Shaping a minibinder against 4-hydroxybenzoyl-CoA reductase subunit gamma

The surface covered on the target, 4-hydroxybenzoyl-CoA reductase subunit gamma from Enterobacteriaceae, had three parts: a hydrophobic patch around a loop phenylalanine, a polar region holding an arginine and a glutamate, and a stretch of strand bearing valines and acidic residues.

Target sequence: MSIKTKPMTLTINNKPYGPIDVPEGLMMIDFLHEYVYLTGSRLGCGQGICHACVAIVDNPSGTSEEVRTCITGAHFFNGKKVRTVEGHAKVDEQGEVVELSPIQQSFLDHYSFQCGYCTPGFVNAATIFVEKLKREPIAREDLEGAISHALENHICRCTGYVRYYEAVRDVVLKTPGLLKEAVK

Starting binder, 72 residues: SKKRYRRLAKKALREYIYKFKRTHKGKEKDEIRIYYTELILSLIKEIGEDDPDAKEVMRKAEIIMLTLLPPQ

Predicted starting complex, target first:
């Protein structure tokens, strides 16, 4: 008996993919790694706990969500817009990095060279957090709690969490329009 | 000598970028990244973190970690 496949189409990092015949039971992380060769979603625990495997799904409404690709089937993403860590930086014609995103640059400025296992997940979480603030600015006194909430599900086995937190805080404080103006 | 370690660190970075570009499967890419991250860190320790060559090697290795894309 052959494995059943269905065609799927999606957009990843603003590039169209498909139709591709994909096994019905294939997990999204395996689709990303083996069908489209994007490795930014990393297999950590395989059970949805560590969030290393997260990709971003962009909704038509303009909101974005983290989806754990190790426990979500590839066909869930049919017709969706997806972003992975490879989609944030600006690249040249050869696909080489010419400019980091503001989050990535801040992580570089605050991040010591460690194992890097958790880094792609934190980049994605921080990216959609900053984008949410552009849509819905918050009061300055709420910032620290909001950052902690945005990052709290991502497990860092190295001592990087404090540095990721500081890097996100720095981006928000330096980027106009992310915080409500002071009381008149 | 530090001159020898600088050459080895630059060589390790070139090999890392080369293998990173040519390896498509995620598990194998992670194995390459872990191996070369540990190698580069050990070489930089012998050179000194404040050395300009050590800093540039570190920066390019960190760009791969942050983006999963090759640096210029």
């Amino acid at each position: 008996m052959s494995i059943k496949t269905k065609p799927m189409t999606l957009t990843i990092n603003n590039k169209p993919y498909g139709p591709i015949d994909v096994p019905e039971g294939l997990m999204m992380i395996d689709f990303l790694h083996e069908y489209v060769y994007l490795t930014g979603s990393r297999l950590g625990c395989g059970q949805g706990i560590c969030h290393a495997c997260v990709a971003i799904v962009d909704n038509p409404s303009g909101t974005s969500e983290e989806v754990r690709t190790c426990i979500t089937g590839a066909h869930f993403f049919n017709g969706k817009k997806v972003r992975t860590v490879e989609g944030h930086a600006k690249v040249d014609e050869q696909g080489e990095v010419v400019e980091l995103s503001p989050i990535q640059q801040s992580f570089l400025d605050h991040y010591s060279f460690q194992c890097g296992y958790c880094t792609p997940g934190f980049v994605n979480a921080a990216t959609i957090f900053v984008e949410k603030l552009k849509r819905e600015p918050i009061a300055r006194e709420d910032l620290e709690g909001a950052i902690s909430h945005a990052l709290e599900n991502h497990i860092c086995r190295c001592t990087g969490y404090v540095r990721y937190y500081e890097a996100v805080r720095d981006v928000v404080l330096k980027t106009p329009g992310l915080l409500k103006e002071a009381v008149k | 000598s530090k001159k020898r370690y600088r050459r080895l660190a630059k060589k390790a970075l070139r090999e890392y970028i080369y293998k990173f570009k040519r390896t498509h499967k995620g598990k194998e890419k992670d194995e390459i990244r872990i191996y070369y991250t540990e190698l580069i860190l050990s070489l930089i320790k012998e050179i000194g973190e404040d050395d300009p060559d050590a800093k540039e090697v570190m920066r390019k290795a960190e760009i791969i970690m942050l983006t999963l894309l090759p640096p210029q």

Nothing was measured in a laboratory; every structure and outcome was a computed prediction.

The binder's second and third helices met target Phe113, its second helix also faced target Arg42, and its tail ran past target Glu86 to Val97. Mutations below always refer to the binder.

The first candidate carried p.Asp30Gln in the second helix, where the aspartate formed a salt bridge with target Arg42. When it was introduced, predicted binding held steady, and the starting design remained the running best. Gln30 only grazed target Arg42, Leu43 and Tyr117, suggesting that the bridge contributed little in this setting.

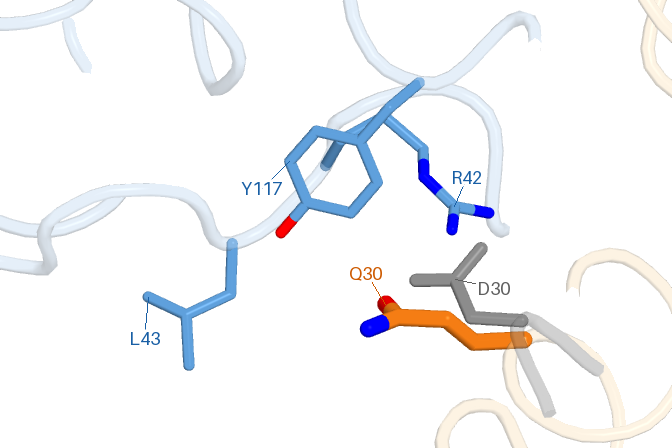
The site of p.Asp30Gln, with the old side chain gray, the new one orange, and target Arg42, Leu43 and Tyr117 blue. In every panel, a dashed line is a polar contact in that particular model; the text follows the consensus of the predictions, so the two can differ.

In the third helix, p.Ala61Gln/p.Glu62Arg replaced two residues lying against target Phe113; the glutamate also hydrogen-bonded to its backbone and touched target Leu108. The pair made modelled binding no different and was dropped. Gln61 found no steady partner, while Arg62 lay against target Leu108, Tyr111 and Phe113, so a long side chain may have mattered more than charge.

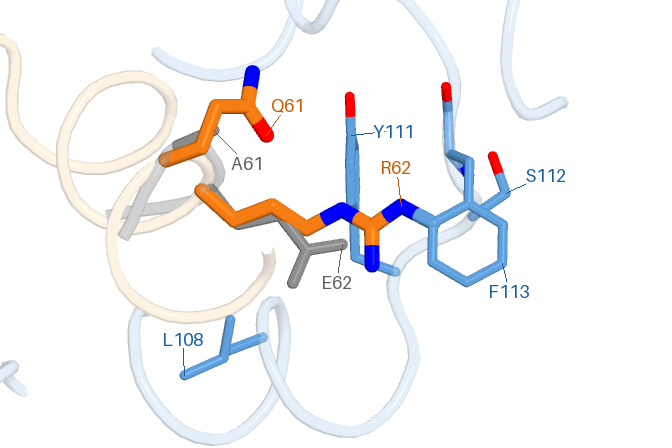
Mutations p.Ala61Gln/p.Glu62Arg beside target Leu108, Tyr111, Ser112 and Phe113.

Next, p.Leu41Phe enlarged a second-helix residue resting on target Phe113. Think of it as neutral for predicted binding; it was not kept. The new ring met the same residue, apparently offering nothing beyond what leucine supplied.

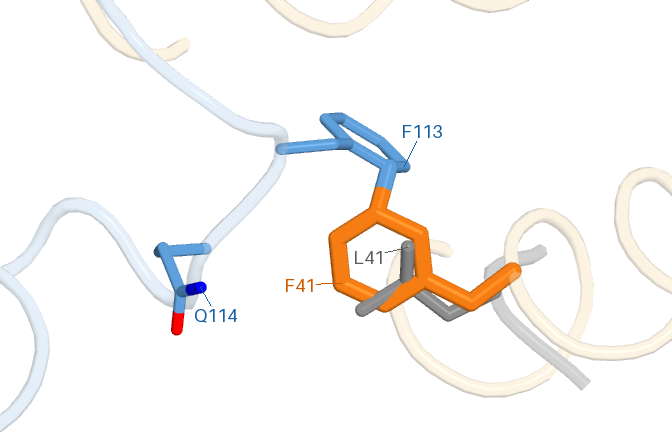
Mutation p.Leu41Phe beside target Phe113 and Gln114.

The pair p.Met65Val/p.Pro70Leu altered a third-helix methionine touching target Tyr111, Phe113, Cys115, Gly116 and Thr119, and a tail proline touching target Glu96 and bonded backbone to backbone with Val97. When both entered the running best, computed binding stayed level, and neither was retained. Val65 still reached target Phe113, Gly116 and Thr119, and Leu70 preserved the backbone bond, which perhaps sufficed.

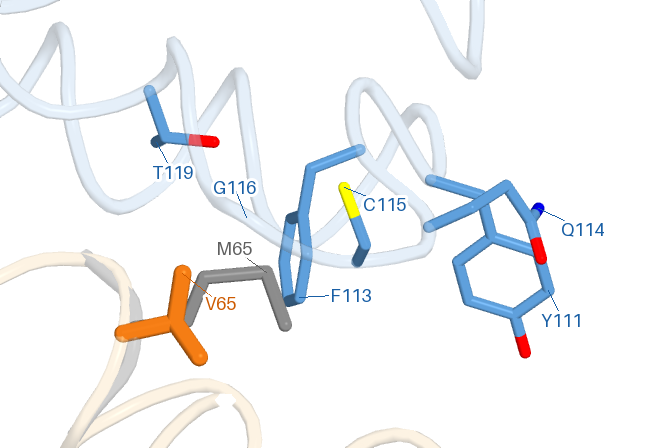
Mutation p.Met65Val among target Tyr111, Phe113, Cys115, Gly116 and Thr119.

In the second helix, p.Arg33Met replaced an arginine that hydrogen-bonded to the backbone of target Cys115 and sat close to target Arg42. It made predicted binding stronger and gave a new running best. Met33 rested against Arg42, and binder Ile40 gained contact with target Phe113. Relieving the repulsion between two positive charges probably outweighed the lost hydrogen bond.

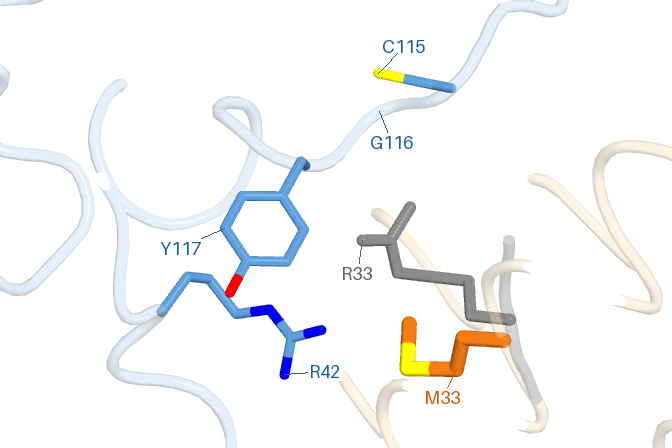
Mutation p.Arg33Met beside target Arg42, Cys115, Gly116 and Tyr117.

Then p.Gly26Ala/p.Leu68Asn changed a second-helix glycine that skimmed target His33, Glu34 and Thr39, and a tail leucine lying against target Thr39, Gly40, Val85 and Glu86. Think of the pair as a predicted upgrade; both were carried forward. Ala26 settled against target His33 and Thr39, while Asn68 hydrogen-bonded to target Thr39 and Glu86. An amide plausibly suited these polar neighbours, and alanine favors helices, but their contributions could not be separated.

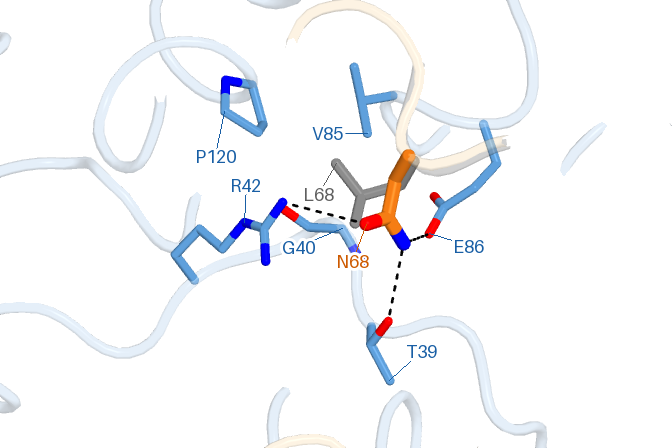
Mutation p.Leu68Asn among target Thr39, Gly40, Arg42, Val85 and Glu86.

With p.Met33Trp/p.Leu66His, rings replaced the methionine on target Arg42 and a third-helix leucine on target Phe107 and Leu108. When they were introduced, modelled binding declined sharply, and the running best stood. Trp33 left Arg42 for target Cys115 and Gly116, while His66 kept the leucine's contacts, including a backbone bond to target Gln104. Either bulk at position 33 or polarity in the hydrophobic patch could have been responsible.

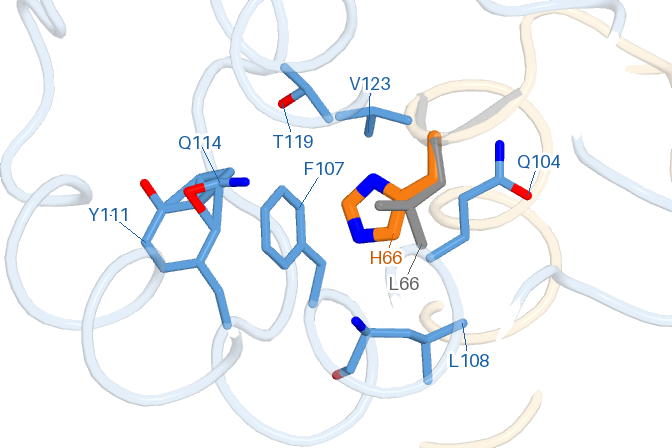
Mutation p.Leu66His among target Gln104, Phe107, Leu108 and Thr119.

The candidate p.Thr37Met/p.Asn68Gln lengthened a second-helix residue on target Phe113 and the amide bonded to target Thr39 and Glu86. It made predicted binding weaker and was set aside. Met37 scarcely reached Phe113, and Gln68 traded those hydrogen bonds for bonding to target Arg42. The longer amide may have overshot its partners, though the methionine could also have contributed.

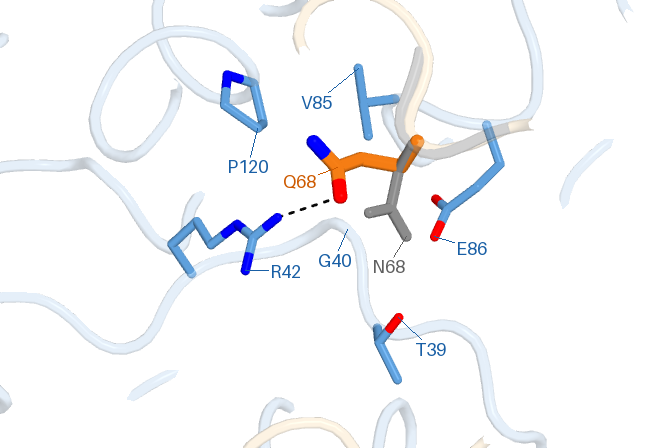
Mutation p.Asn68Gln among target Thr39, Gly40, Arg42, Val85 and Glu86.

Next, p.Met33Tyr/p.Pro71Trp replaced the methionine on target Arg42 and a tail proline that brushed target Glu96 and Val97. Think of this as a large downgrade in computed binding; it was discarded. Tyr33 abandoned Arg42 and hydrogen-bonded to the target backbone from Cys115 to Tyr117, while Trp71 leaned on Val97. These gains apparently could not repay the loss of methionine's fit or proline's stiffness.

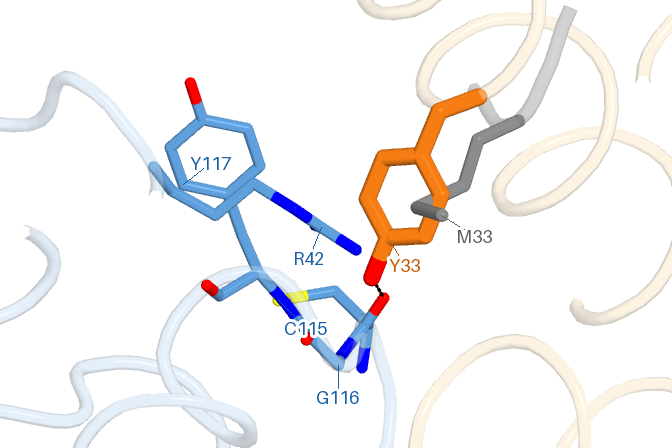
Mutation p.Met33Tyr beside target Arg42, Cys115, Gly116 and Tyr117.

In the tail, p.Asn68Ser/p.Pro70Arg changed the asparagine bonded to target Thr39 and Glu86 and the proline on target Glu96. When the pair entered the running best, predicted binding declined, so it was not kept. Ser68 touched Glu86 without hydrogen bonding, while Arg70 gained a salt bridge with Glu96 as binder Lys21 lost its own. Serine was probably too short, and the new bridge merely an exchange.

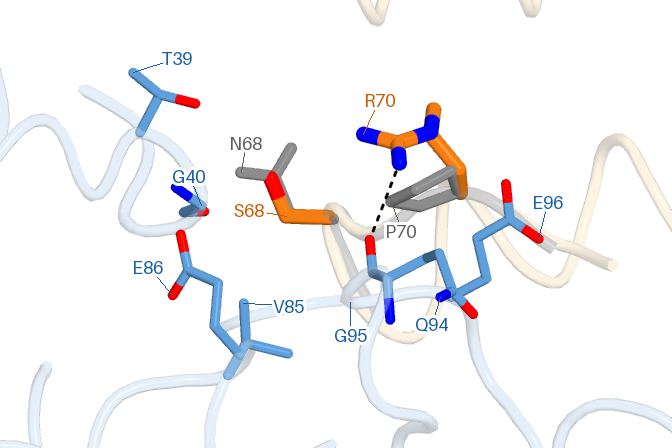
Mutations p.Asn68Ser/p.Pro70Arg with target Thr39, Glu86, Gln94 and Glu96.

The pair p.Thr37Ile/p.Pro71Gln replaced the threonine on target Phe113 and the proline lightly touching target Glu96 and Val97. It made modelled binding much weaker and was dropped. Ile37 lost Phe113, and although Gln71 met Val97, the tail lost hydrogen bonds from binder Pro70 to target Val97 and from binder Gln72 to target Asp92. Pro71 may have held its neighbours in place, but its effect was not isolated.

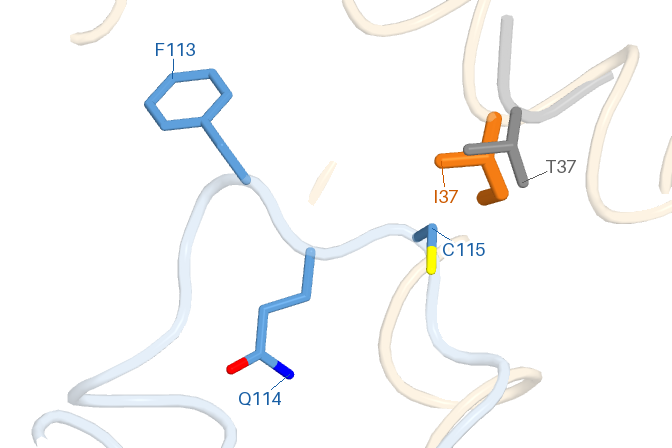
Mutation p.Thr37Ile beside target Phe113, Gln114 and Cys115.

Then p.Leu41Ile/p.Asn68Tyr altered the leucine on target Phe113 and the asparagine bonded to target Thr39 and Glu86. Think of it as a steep predicted downgrade that left the running best unchanged. Ile41 kept its contact. Tyr68 spread across the polar region without hydrogen bonding, while binder Met33 lost target Arg42 and binder Leu69 lost target Glu86 and Val97. The ring likely crowded its neighbours.

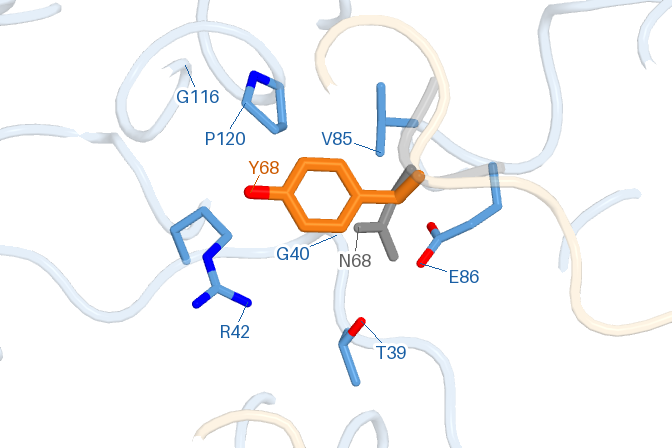
Mutation p.Asn68Tyr among target Thr39, Gly40, Arg42, Val85, Glu86 and Pro120.

The candidate p.Thr37Leu/p.Met65Ile changed the threonine on target Phe113 and a methionine that by then touched target Gln114, Gly116 and Thr119. When it was introduced, computed binding held steady, and the running best stayed. Both new side chains met Phe113, but binder Met33 slipped off target Arg42, so gains and losses may have cancelled.

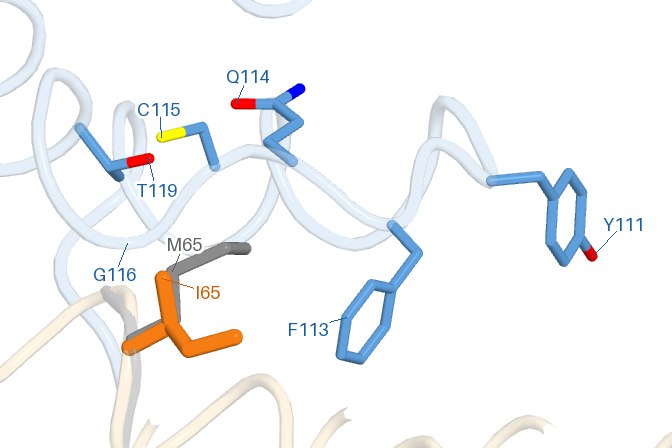
Mutation p.Met65Ile among target Phe113, Gln114, Gly116 and Thr119.

Next, p.Ala26Thr/p.Gln72Lys replaced the alanine on target His33 and Thr39 and the terminal glutamine hydrogen-bonded to target Asp92. The pair made predicted binding weaker and was not retained. Lys72 formed a salt bridge with Asp92, yet Thr26 lost Thr39 and binder Met33 lost target Arg42. A branched residue may have unsettled the second helix, although the lysine could not be cleared of blame.

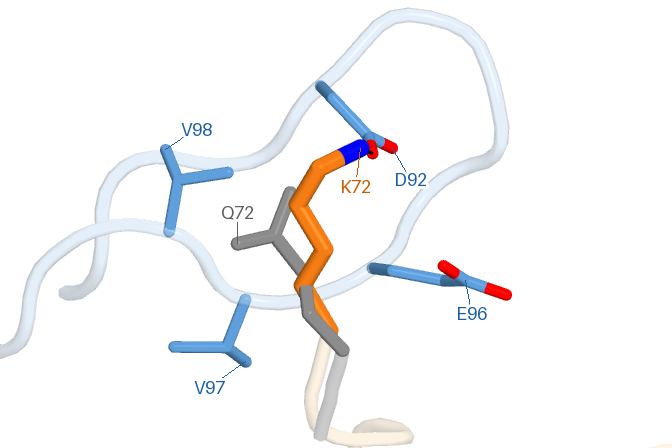
Mutation p.Gln72Lys beside target Asp92, Glu96, Val97 and Val98.

Mutation p.Leu41Phe returned in the newer background, where the leucine still rested on target Phe113. Think of it as neutral again for modelled binding, and again left out. Phe41 only grazed Phe113, suggesting that close contact from this position was dispensable.

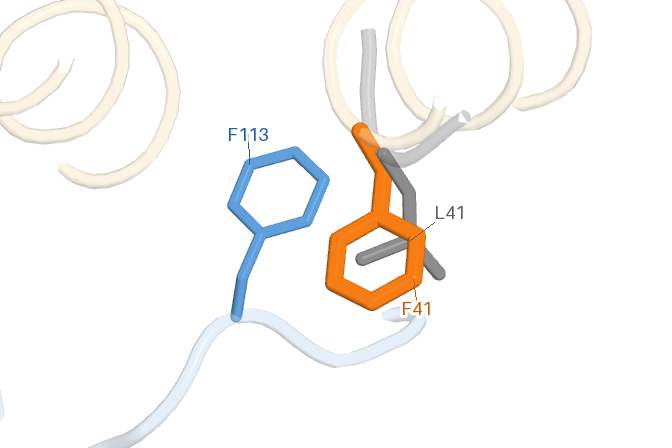
Mutation p.Leu41Phe beside target Phe113.

The pair p.His24Lys/p.Met65Ile changed a loop histidine that skimmed target His33, Tyr37 and Thr39, and the methionine on target Gln114, Gly116 and Thr119. When both entered the running best, predicted binding improved, and both were kept. Lys24 lay against target Tyr37, and Ile65 against target Phe113, Gly116 and Thr119. Since Ile65 had earlier belonged to a neutral pair, lysine's long chain on the aromatic residue may have helped, but neither mutation was tested alone.

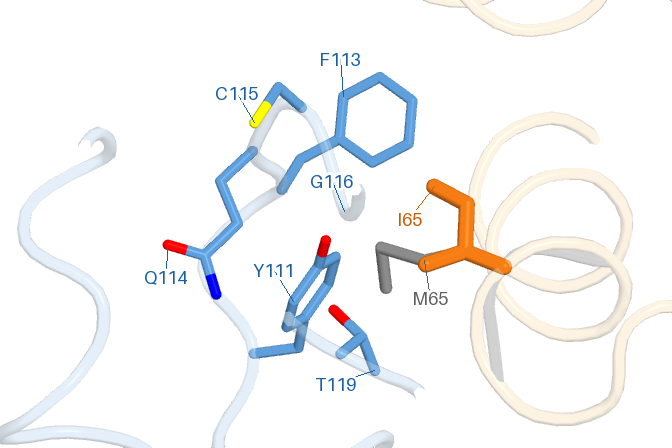
Mutation p.Met65Ile with target Tyr111, Phe113, Gln114, Gly116 and Thr119.

The candidate p.Met33Gln/p.Pro71Asn put amides in place of the methionine on target Arg42 and the proline brushing target Glu96 and Val97. It made computed binding far weaker and was discarded. Gln33 hydrogen-bonded to Arg42 and the backbone of target Cys115, while Asn71 just reached target Tyr37 and binder Leu69 lost target Glu86 and Val97. The tail seemed to have shifted without its proline, though polarity at position 33 might also have hurt.

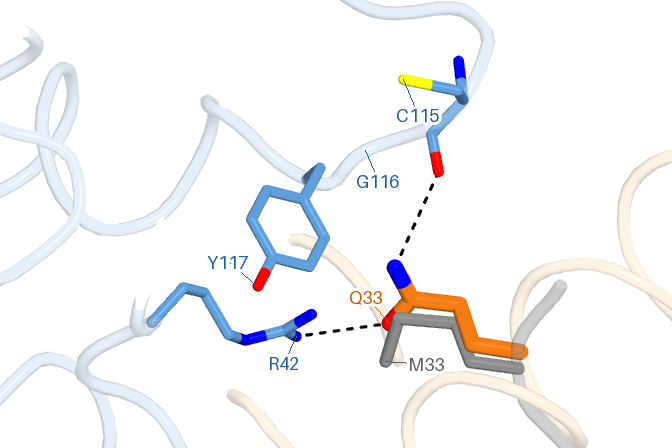
Mutation p.Met33Gln beside target Arg42, Cys115, Gly116 and Tyr117.

The overall best carried p.His24Lys/p.Gly26Ala/p.Arg33Met/p.Met65Ile/p.Leu68Asn. It was predicted to bind far better than the start, with a confidently modelled interface.

Its sequence: SKKRYRRLAKKALREYIYKFKRTKKAKEKDEIMIYYTELILSLIKEIGEDDPDAKEVMRKAEIIILTNLPPQ

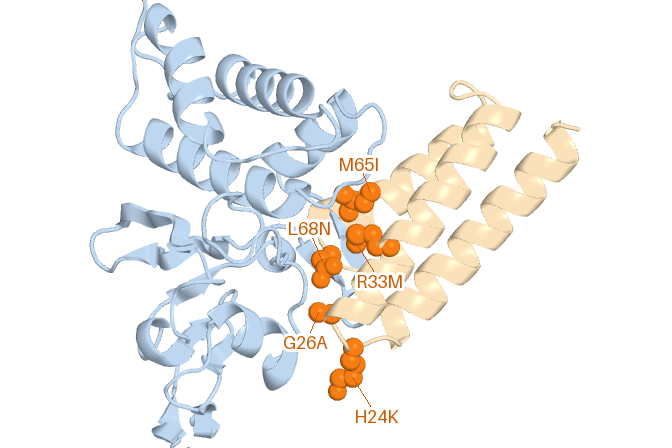
The whole complex, with the target pale blue, the binder pale orange, and side chains that differ from the start as orange spheres.

Around target Arg42, the predictions favored a flexible, nonpolar methionine at binder position 33, a small alanine at 26, and an asparagine at 68 sized to hydrogen-bond with target Thr39, Arg42 and Glu86. Over target Phe113, Phe107 and Leu108, they favored aliphatic cover from binder Ile65 and Leu66, with no benefit from a ring at 41. Binder Lys24 on target Tyr37 and a tail held against target Val97 completed the preferred arrangement.

The predictions argued against positive charge at binder position 33. With less certainty, because the mutations came in pairs, they also disfavored rings or glutamine there, histidine at 66, shorter or larger replacements for Asn68, and replacing Pro71, which hardly touched the target itself. New hydrogen bonds and salt bridges brought no predicted gain when established contacts were lost along with them.